# Fitting a helical minibinder to a dehydratase surface

How does a small protein cover greasy side chains while accommodating the charges around them? This site on a putative pterin-4-alpha-carbinolamine dehydratase from Alphaproteobacteria poses that problem, with phenylalanines, leucines and a methionine lying among glutamates and lysines. Nothing here is measured in a lab: structures and outcomes alike are computed predictions.

Target sequence: MIFSGKKCVPCDGGLLPLTKNEAESFMENIPGWDLSSDGDKISRRFEFNDFVASLEFVNCLGSLAEEEGHHPDISFGWGYARVEFITHAINGLHENDFIMAFKTNMLFKEG

Starting binder, 88 residues: GKEKAEKMAKELMEEFEEIEKNGDSNYMYLVERANDLFDAMEAEGIKVSQKDQIELKKYLIMGLGKNKKKRKKAKKEIKKILKKILSQ

Co-folded model of the target and the binder:
């Protein structure tokens, strides 16, 4: 897998964001995620059975984000969590966003 | 049946301890192995709650993380959750 085993790296704010074509090519590695119409962020809504499950998922994602040093925007409530990644330093997408989305998917088991 | 899940849980704990011993931080491998365990249990008719699944994965991440105090707590919680889910 293209992102398996990869770790997030510090992003130089002088870098250009990924092009829309580059971002689109990465989307096949992160099923369930949506690319924004401007091509500058990715997001996914996760579904859960109750509030406790969604809260635990947010906490688990928080642990992952702290270990990787790359953090999402999160909204959640009873039975759901919406996760969004963007690299603010470049106002767009970086490989880190896709590494995080891939790892976030591994925290969630559909069933 | 349940023997496969018990073996997989034992292997998961052994793999965690070996990775920890070597100073490795490859927690995503363990997260994948945890998902395999949950799939095997479901195949045997044992449904692990979403909460327990997520908590196990959280502690596998923390157990190989940077913070020593959190690693120590996480290791205890991994053992507790594995025991809990196998007792269902």
């Amino acid at each position: 897998m293209i992102f398996s085993g990869k770790k997030c790296v510090p992003c130089d704010g002088g870098l250009l964001p990924l092009t829309k074509n580059e971002a689109e090519s990465f989307m096949e590695n992160i099923p369930g995620w949506d690319l924004s119409s401007d091509g500058d962020k990715i997001s996914r809504r996760f579904e859960f059975n109750d509030f406790v499950a969604s809260l635990e998922f947010v906490n688990c994602l928080g642990s992952l984000a702290e270990e990787e040093g790359h953090h999402p925007d999160i909204s959640f409530g009873w039975g759901y969590a919406r996760v969004e990644f963007i690299t603010h330093a470049i106002n767009g997408l970086h490989e880190n966003d896709f590494i995080m989305a891939f790892k976030t998917n591994m925290l969630f088991k559909e069933g | 049946g349940k023997e496969k899940a018990e073996k997989m849980a034992k292997e998961l704990m052994e793999e965690f301890e070996e990775i920890e011993k070597n100073g490795d931080s490859n927690y995503m491998y363990l997260v994948e192995r945890a998902n395999d365990l949950f799939d095997a249990m479901e195949a045997e008719g044992i449904k692990v709650s979403q909460k327990d699944q997520i908590e196990l994965k959280k502690y596998l991440i923390m157990g190989l993380g940077k913070n020593k105090k959190k690693r120590k707590k996480a290791k205890k919680e991994i053992k507790k959750i594995l025991k809990k889910i196998l007792s269902q």

The binder meets the site mainly with its second and third helices. Each candidate makes one or more swaps in the parent sequence, the best design up to that point.

## 1. Tyr27Ile

Tyr27Ile leaves predicted binding about as strong as before. In the binder's second helix, Tyr27 rests against target Leu64 and hydrogen-bonds to target Glu68, while isoleucine makes no lasting contact. The contacts do not explain why that loss is tolerated. The parent sequence keeps tyrosine.

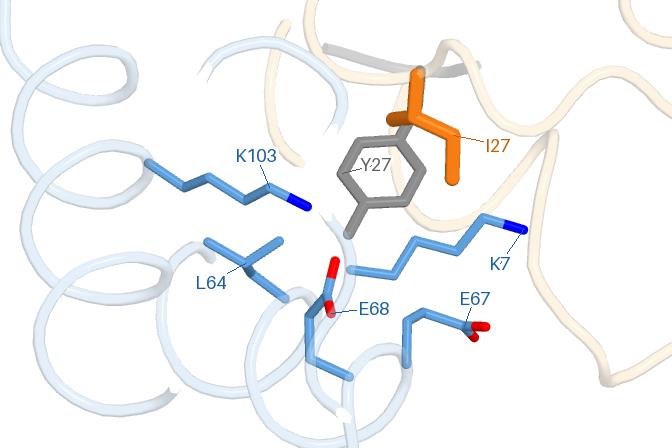
Tyr27Ile, with the old side chain in gray, the new one in orange, and target residues including Leu64 and Glu68 in blue. Dashes in these pictures mark polar contacts in a single prediction; some don't hold up in repeat predictions, and the text doesn't count them.

## 2. Ile61Val

If Ile61Val is introduced, binding is expected to weaken. Ile61, in the binder's third helix, touches target Ser63 and Leu64. Valine is one carbon smaller and reaches only Ser63, so lost hydrophobic contact with the leucine is the likely cost. Isoleucine stays.

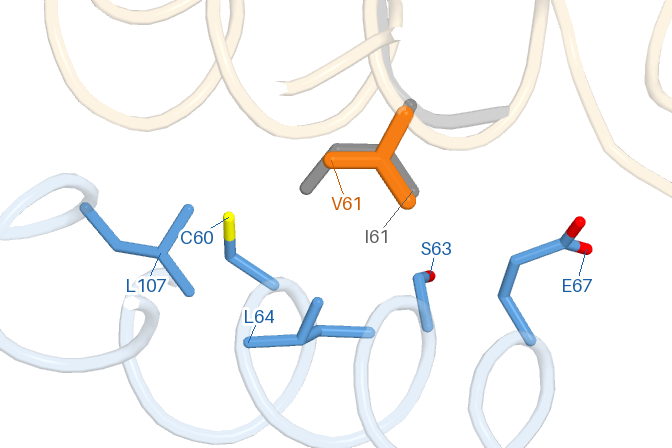
Ile61Val beside target Ser63 and Leu64.

## 3. Gln50Thr/Ile54Trp/Met62Ser

Gln50Thr/Ile54Trp/Met62Ser, all in the third helix, brings a predicted impairment. Binder Gln50 touches target Phe48 and Ala53 and hydrogen-bonds to the side chain and backbone of target Asn49; threonine keeps only the Ala53 contact.

Binder Ile54 lies against target Phe48, Glu56, Phe57 and Cys60, and tryptophan exchanges Phe48 for Leu107 and Phe108. Binder residue 62 only grazes the target either way. The lost hydrogen bonds or the bulky ring could be responsible, and no swap is kept.

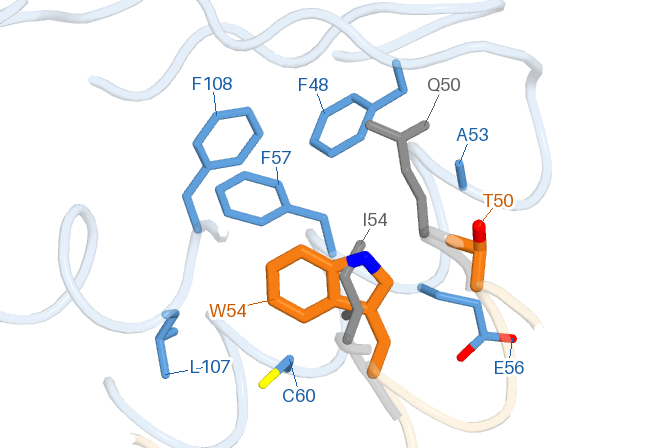
Ile54Trp and Gln50Thr among target Phe48, Ala53, Phe57, Leu107 and Phe108.

## 4. Asp39Gly/Gln50Arg/Lys51Glu

Modelled binding by Asp39Gly/Gln50Arg/Lys51Glu resembles that of the parent sequence. In the binder's second helix, Gly39 gives up a salt bridge to target Lys109. In the third, Arg50 leaves target Asn49 for Phe108 and a salt bridge with Glu110, while Glu51 loses contact with target Val52 and puts negative charge near target Glu56. Gains and losses may cancel, and the parent sequence stands.

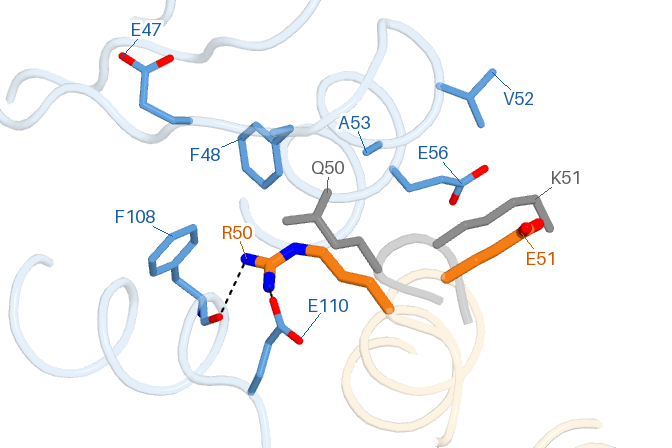
Gln50Arg and Lys51Glu with target Val52, Glu56, Phe108 and Glu110.

## 5. Lys58Arg

Lys58Arg makes the binder more potent in the prediction. Both versions of this third-helix residue form a salt bridge with target Glu56 and lie against target Asn59 and Cys60. Arginine's broad, flat charged group may fit better, though the unchanged contacts cannot confirm it. Arg58 is carried forward.

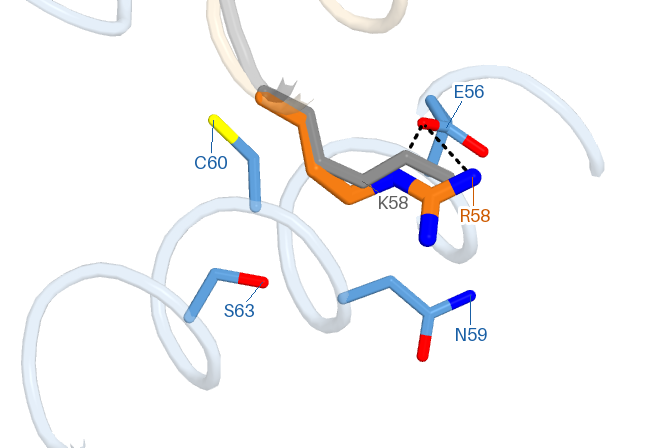
Lys58Arg alongside target Glu56, Asn59, Cys60 and Ser63.

## 6. Lys66Gln

With Lys66Gln, the computed verdict is weaker binding. This binder loop residue hydrogen-bonds to target Glu67 through its backbone, and glutamine preserves that bond. Removing a positive charge near an acidic patch may hurt, and a hydrogen bond from binder Ser25 to target Lys7 also disappears. Lysine stays.

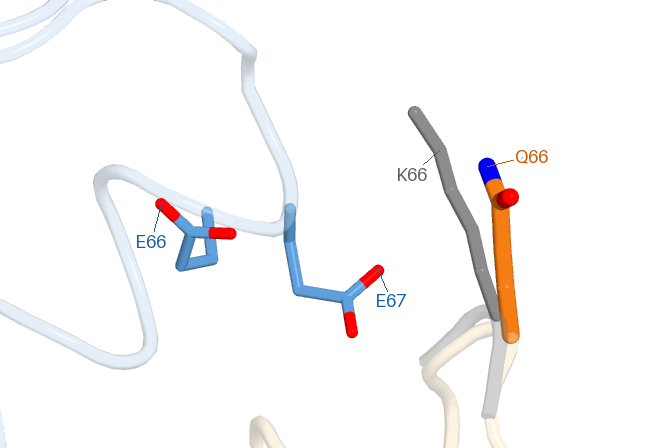
Lys66Gln near target Glu66 and Glu67.

## 7. Lys51Gly

Lys51Gly is a predicted setback against this target. Binder Lys51 leans on target Val52, whereas glycine only brushes target Glu56. Binder Glu55 and Arg58 lose their contacts with that glutamate, and binder Ser25 again loses its hydrogen bond. Glycine probably both removes packing and loosens the third helix, and the swap is dropped.

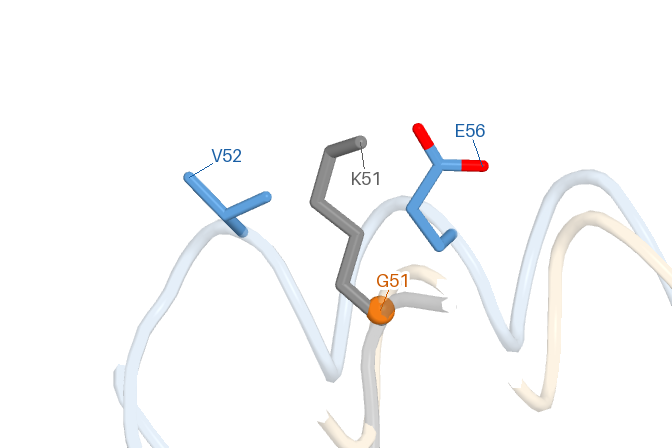
Lys51Gly opposite target Val52 and Glu56.

## 8. Gly65Asn

Predicted binding by Gly65Asn falls far behind that of the parent sequence. Gly65, in a binder loop, hardly meets target Glu67. Asparagine hydrogen-bonds to that glutamate, but the backbone bond to it from binder Lys66 is lost. Glycine allows backbone angles that most residues find costly, so it may be shaping the loop for that bond. It remains in place.

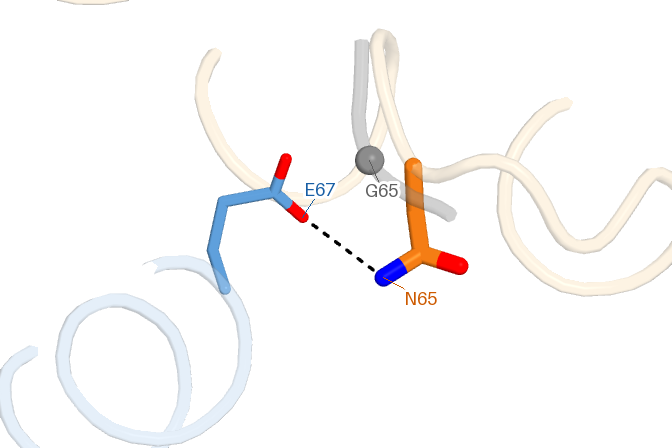
Gly65Asn next to target Glu67.

## 9. Glu55Phe

Glu55Phe lowers the binder's predicted potency. Glu55, in the binder's third helix, sits against target Glu56 despite their like charges. Phenylalanine removes the repulsion but finds no stable partner, perhaps leaving a greasy ring exposed to water. The swap is not kept.

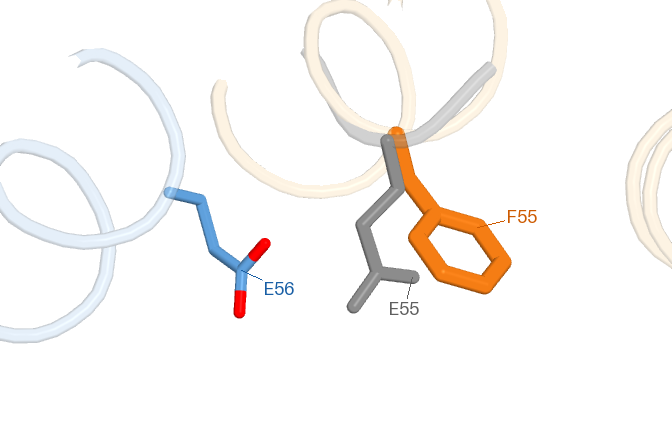
Glu55Phe and target Glu56.

## 10. Tyr27His/Lys47Ser/Gln50Tyr

If Tyr27His/Lys47Ser/Gln50Tyr is introduced, binding is predicted to suffer. Binder His27 keeps tyrosine's contacts with target Leu64 and Glu68 but loses one the parent sequence now makes with Glu67. In a binder loop, Ser47 gives up a glancing contact with target Gly111. Binder Tyr50 trades the hydrogen bonds to target Asn49 for one to the backbone of target Ala53. That trade may be costly, but it is not isolated here, and the candidate is set aside.

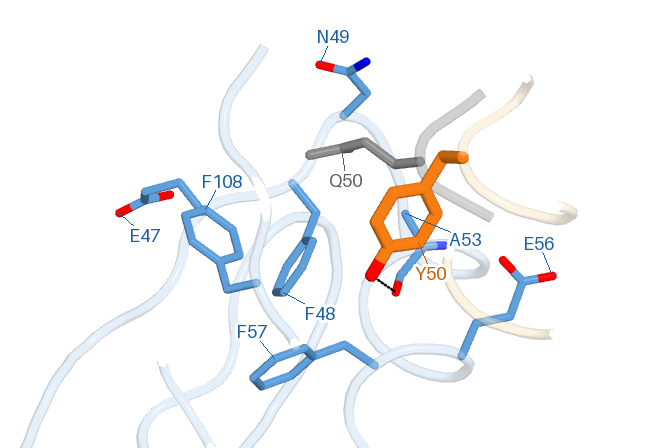
Gln50Tyr amid target Phe48, Asn49 and Ala53.

## 11. Ile54Leu

Ile54Leu brings a large predicted improvement. Leucine keeps target Glu56 and Phe57 but loses Phe48 and Cys60, and the bond from binder Ser25 to target Lys7 goes too, so the contacts do not account for the gain. Leucine branches farther from the backbone and generally suits a helix better, which may help seat the third helix. Leu54 joins Arg58 in the parent sequence.

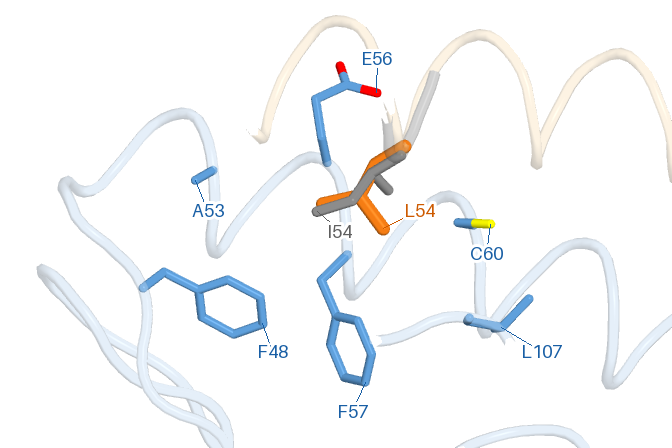
Ile54Leu facing target Phe48, Glu56, Phe57 and Cys60.

## 12. Asn35Val

Computed binding by Asn35Val trails that of the parent sequence. From the binder's second helix, Asn35 hydrogen-bonds to the backbone of target Met106. Valine's side chain cannot do so and makes no persistent contact, while binder Tyr27 loses target Glu67 and binder Phe38 loses target Lys109. The amide seems to help anchor this helix, and it stays.

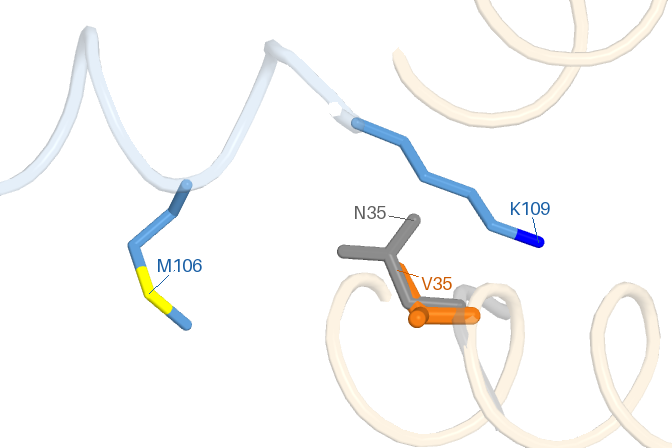
Asn35Val by target Met106 and Lys109.

## 13. Gln50Tyr

Gln50Tyr alone makes the binder far less potent in the prediction. The ring still touches target Phe48 but leaves Asn49 and Ala53 for Phe108 and Lys109, hydrogen-bonding to the latter's backbone. Binder Arg58 also loses its salt bridge to target Glu56. Glutamine's slim amide, which both donates and accepts hydrogen bonds, appears to fit here much better than the ring and is retained.

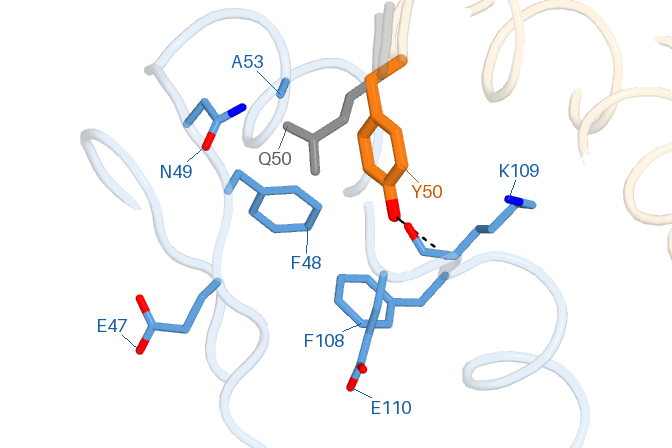
Gln50Tyr with target Phe48, Asn49, Phe108 and Lys109.

## 14. Tyr27Leu/Gln50Arg/Arg58Ile

With Tyr27Leu/Gln50Arg/Arg58Ile, binding is expected to fall sharply. Binder Leu27 loses tyrosine's hold on target Leu64, Glu67 and Glu68. Binder Arg50 skims the surface without bonding to target Asn49, and binder Ile58 keeps target Cys60 but loses Glu56 and Asn59.

The whole binder shifts, and its Asn35 lets go of target Met106. Removing several polar anchors together may exceed what the interface tolerates. None of these swaps is kept.

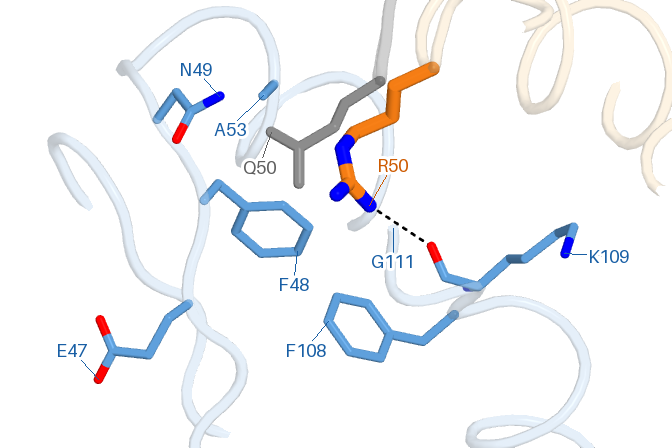
Gln50Arg near target Phe48, Asn49, Ala53 and Gly111.

## 15. Glu55Asn

Glu55Asn is a predicted loss for binding. Neutral asparagine relieves the repulsion with target Glu56 but scarcely reaches it, and binder Ser25 regains its bond to target Lys7. As with phenylalanine, removing the charge is not enough, suggesting that contact from a long polar side chain matters. Glutamate stays.

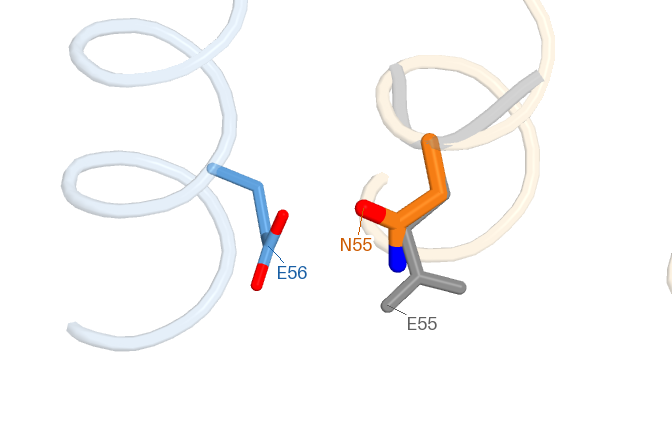
Glu55Asn across from target Glu56.

## 16. Leu54Phe/Glu55Arg/Met62Ile

Predicted binding by Leu54Phe/Glu55Arg/Met62Ile surpasses that of the parent sequence. Binder Phe54 keeps target Glu56 and Phe57 and adds Phe48 and Phe108, joining an aromatic cluster. Binder Arg55 lies against target Glu56, now with the opposite charge, and binder Ile62 settles onto target Ser63, which methionine only grazes.

Elsewhere, binder Val31 gains target Leu107, and binder Arg58 trades its salt bridge for a hydrogen bond to target Ser63. Better packing and charge matching are both plausible, but no swap can be credited alone. All three are kept.

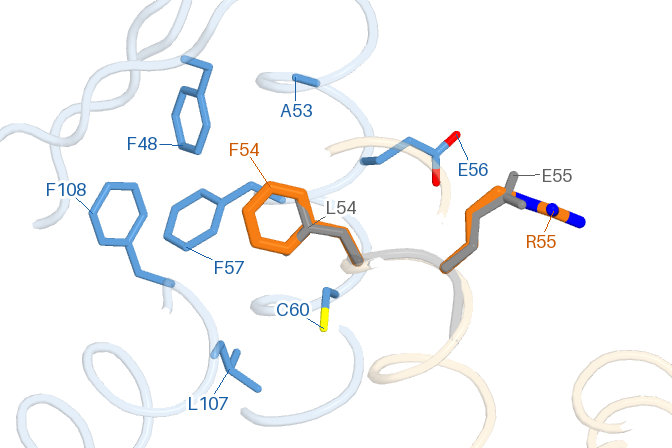
Leu54Phe and Glu55Arg with target Phe48, Glu56, Phe57 and Phe108.

## What this target wants from a binder

The best design is Ile54Phe/Glu55Arg/Lys58Arg/Met62Ile relative to the start. It is predicted to bind far better, with a confidently modelled interface.

Final sequence: GKEKAEKMAKELMEEFEEIEKNGDSNYMYLVERANDLFDAMEAEGIKVSQKDQFRLKRYLIIGLGKNKKKRKKAKKEIKKILKKILSQ

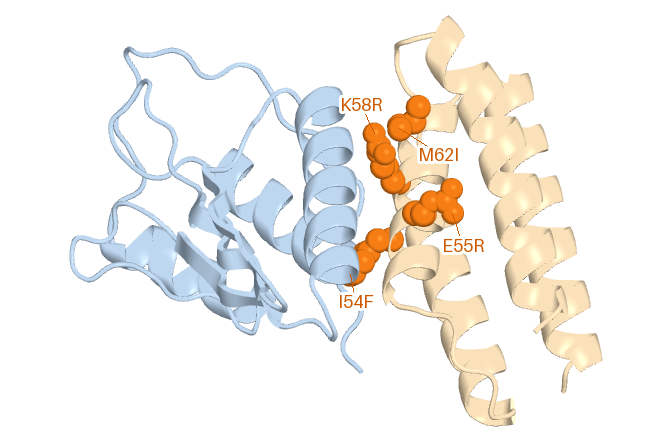
The final complex, with the target in pale blue, the binder in pale orange, and side chains that differ from the start as orange spheres.

On the binder's third helix, the predictions favor leucine or phenylalanine at 54, facing the target's aromatic patch, along with arginine at 58 and isoleucine at 61 to reach target Leu64. They also favor binder Gln50 for bonding to target Asn49, and long polar side chains at binder positions 51 and 55. Binder Phe54, Arg55 and Ile62 are supported only as a set.

Around that core, the predictions favor binder Asn35 against the backbone of target Met106, and the binder's Gly65 and Lys66 beside target Glu67. Binder positions 27 and 39 appear more forgiving, although the evidence for 39 comes from a combined swap.

The binder swaps to avoid, on these predictions, are above all tyrosine at 50 and asparagine at 65. Valine at 35 or 61, glycine at 51, phenylalanine or asparagine at 55, and glutamine at 66 are also disfavored. Both of the most damaging single swaps make a new hydrogen bond while displacing existing ones, so a new contact should be weighed against what it replaces.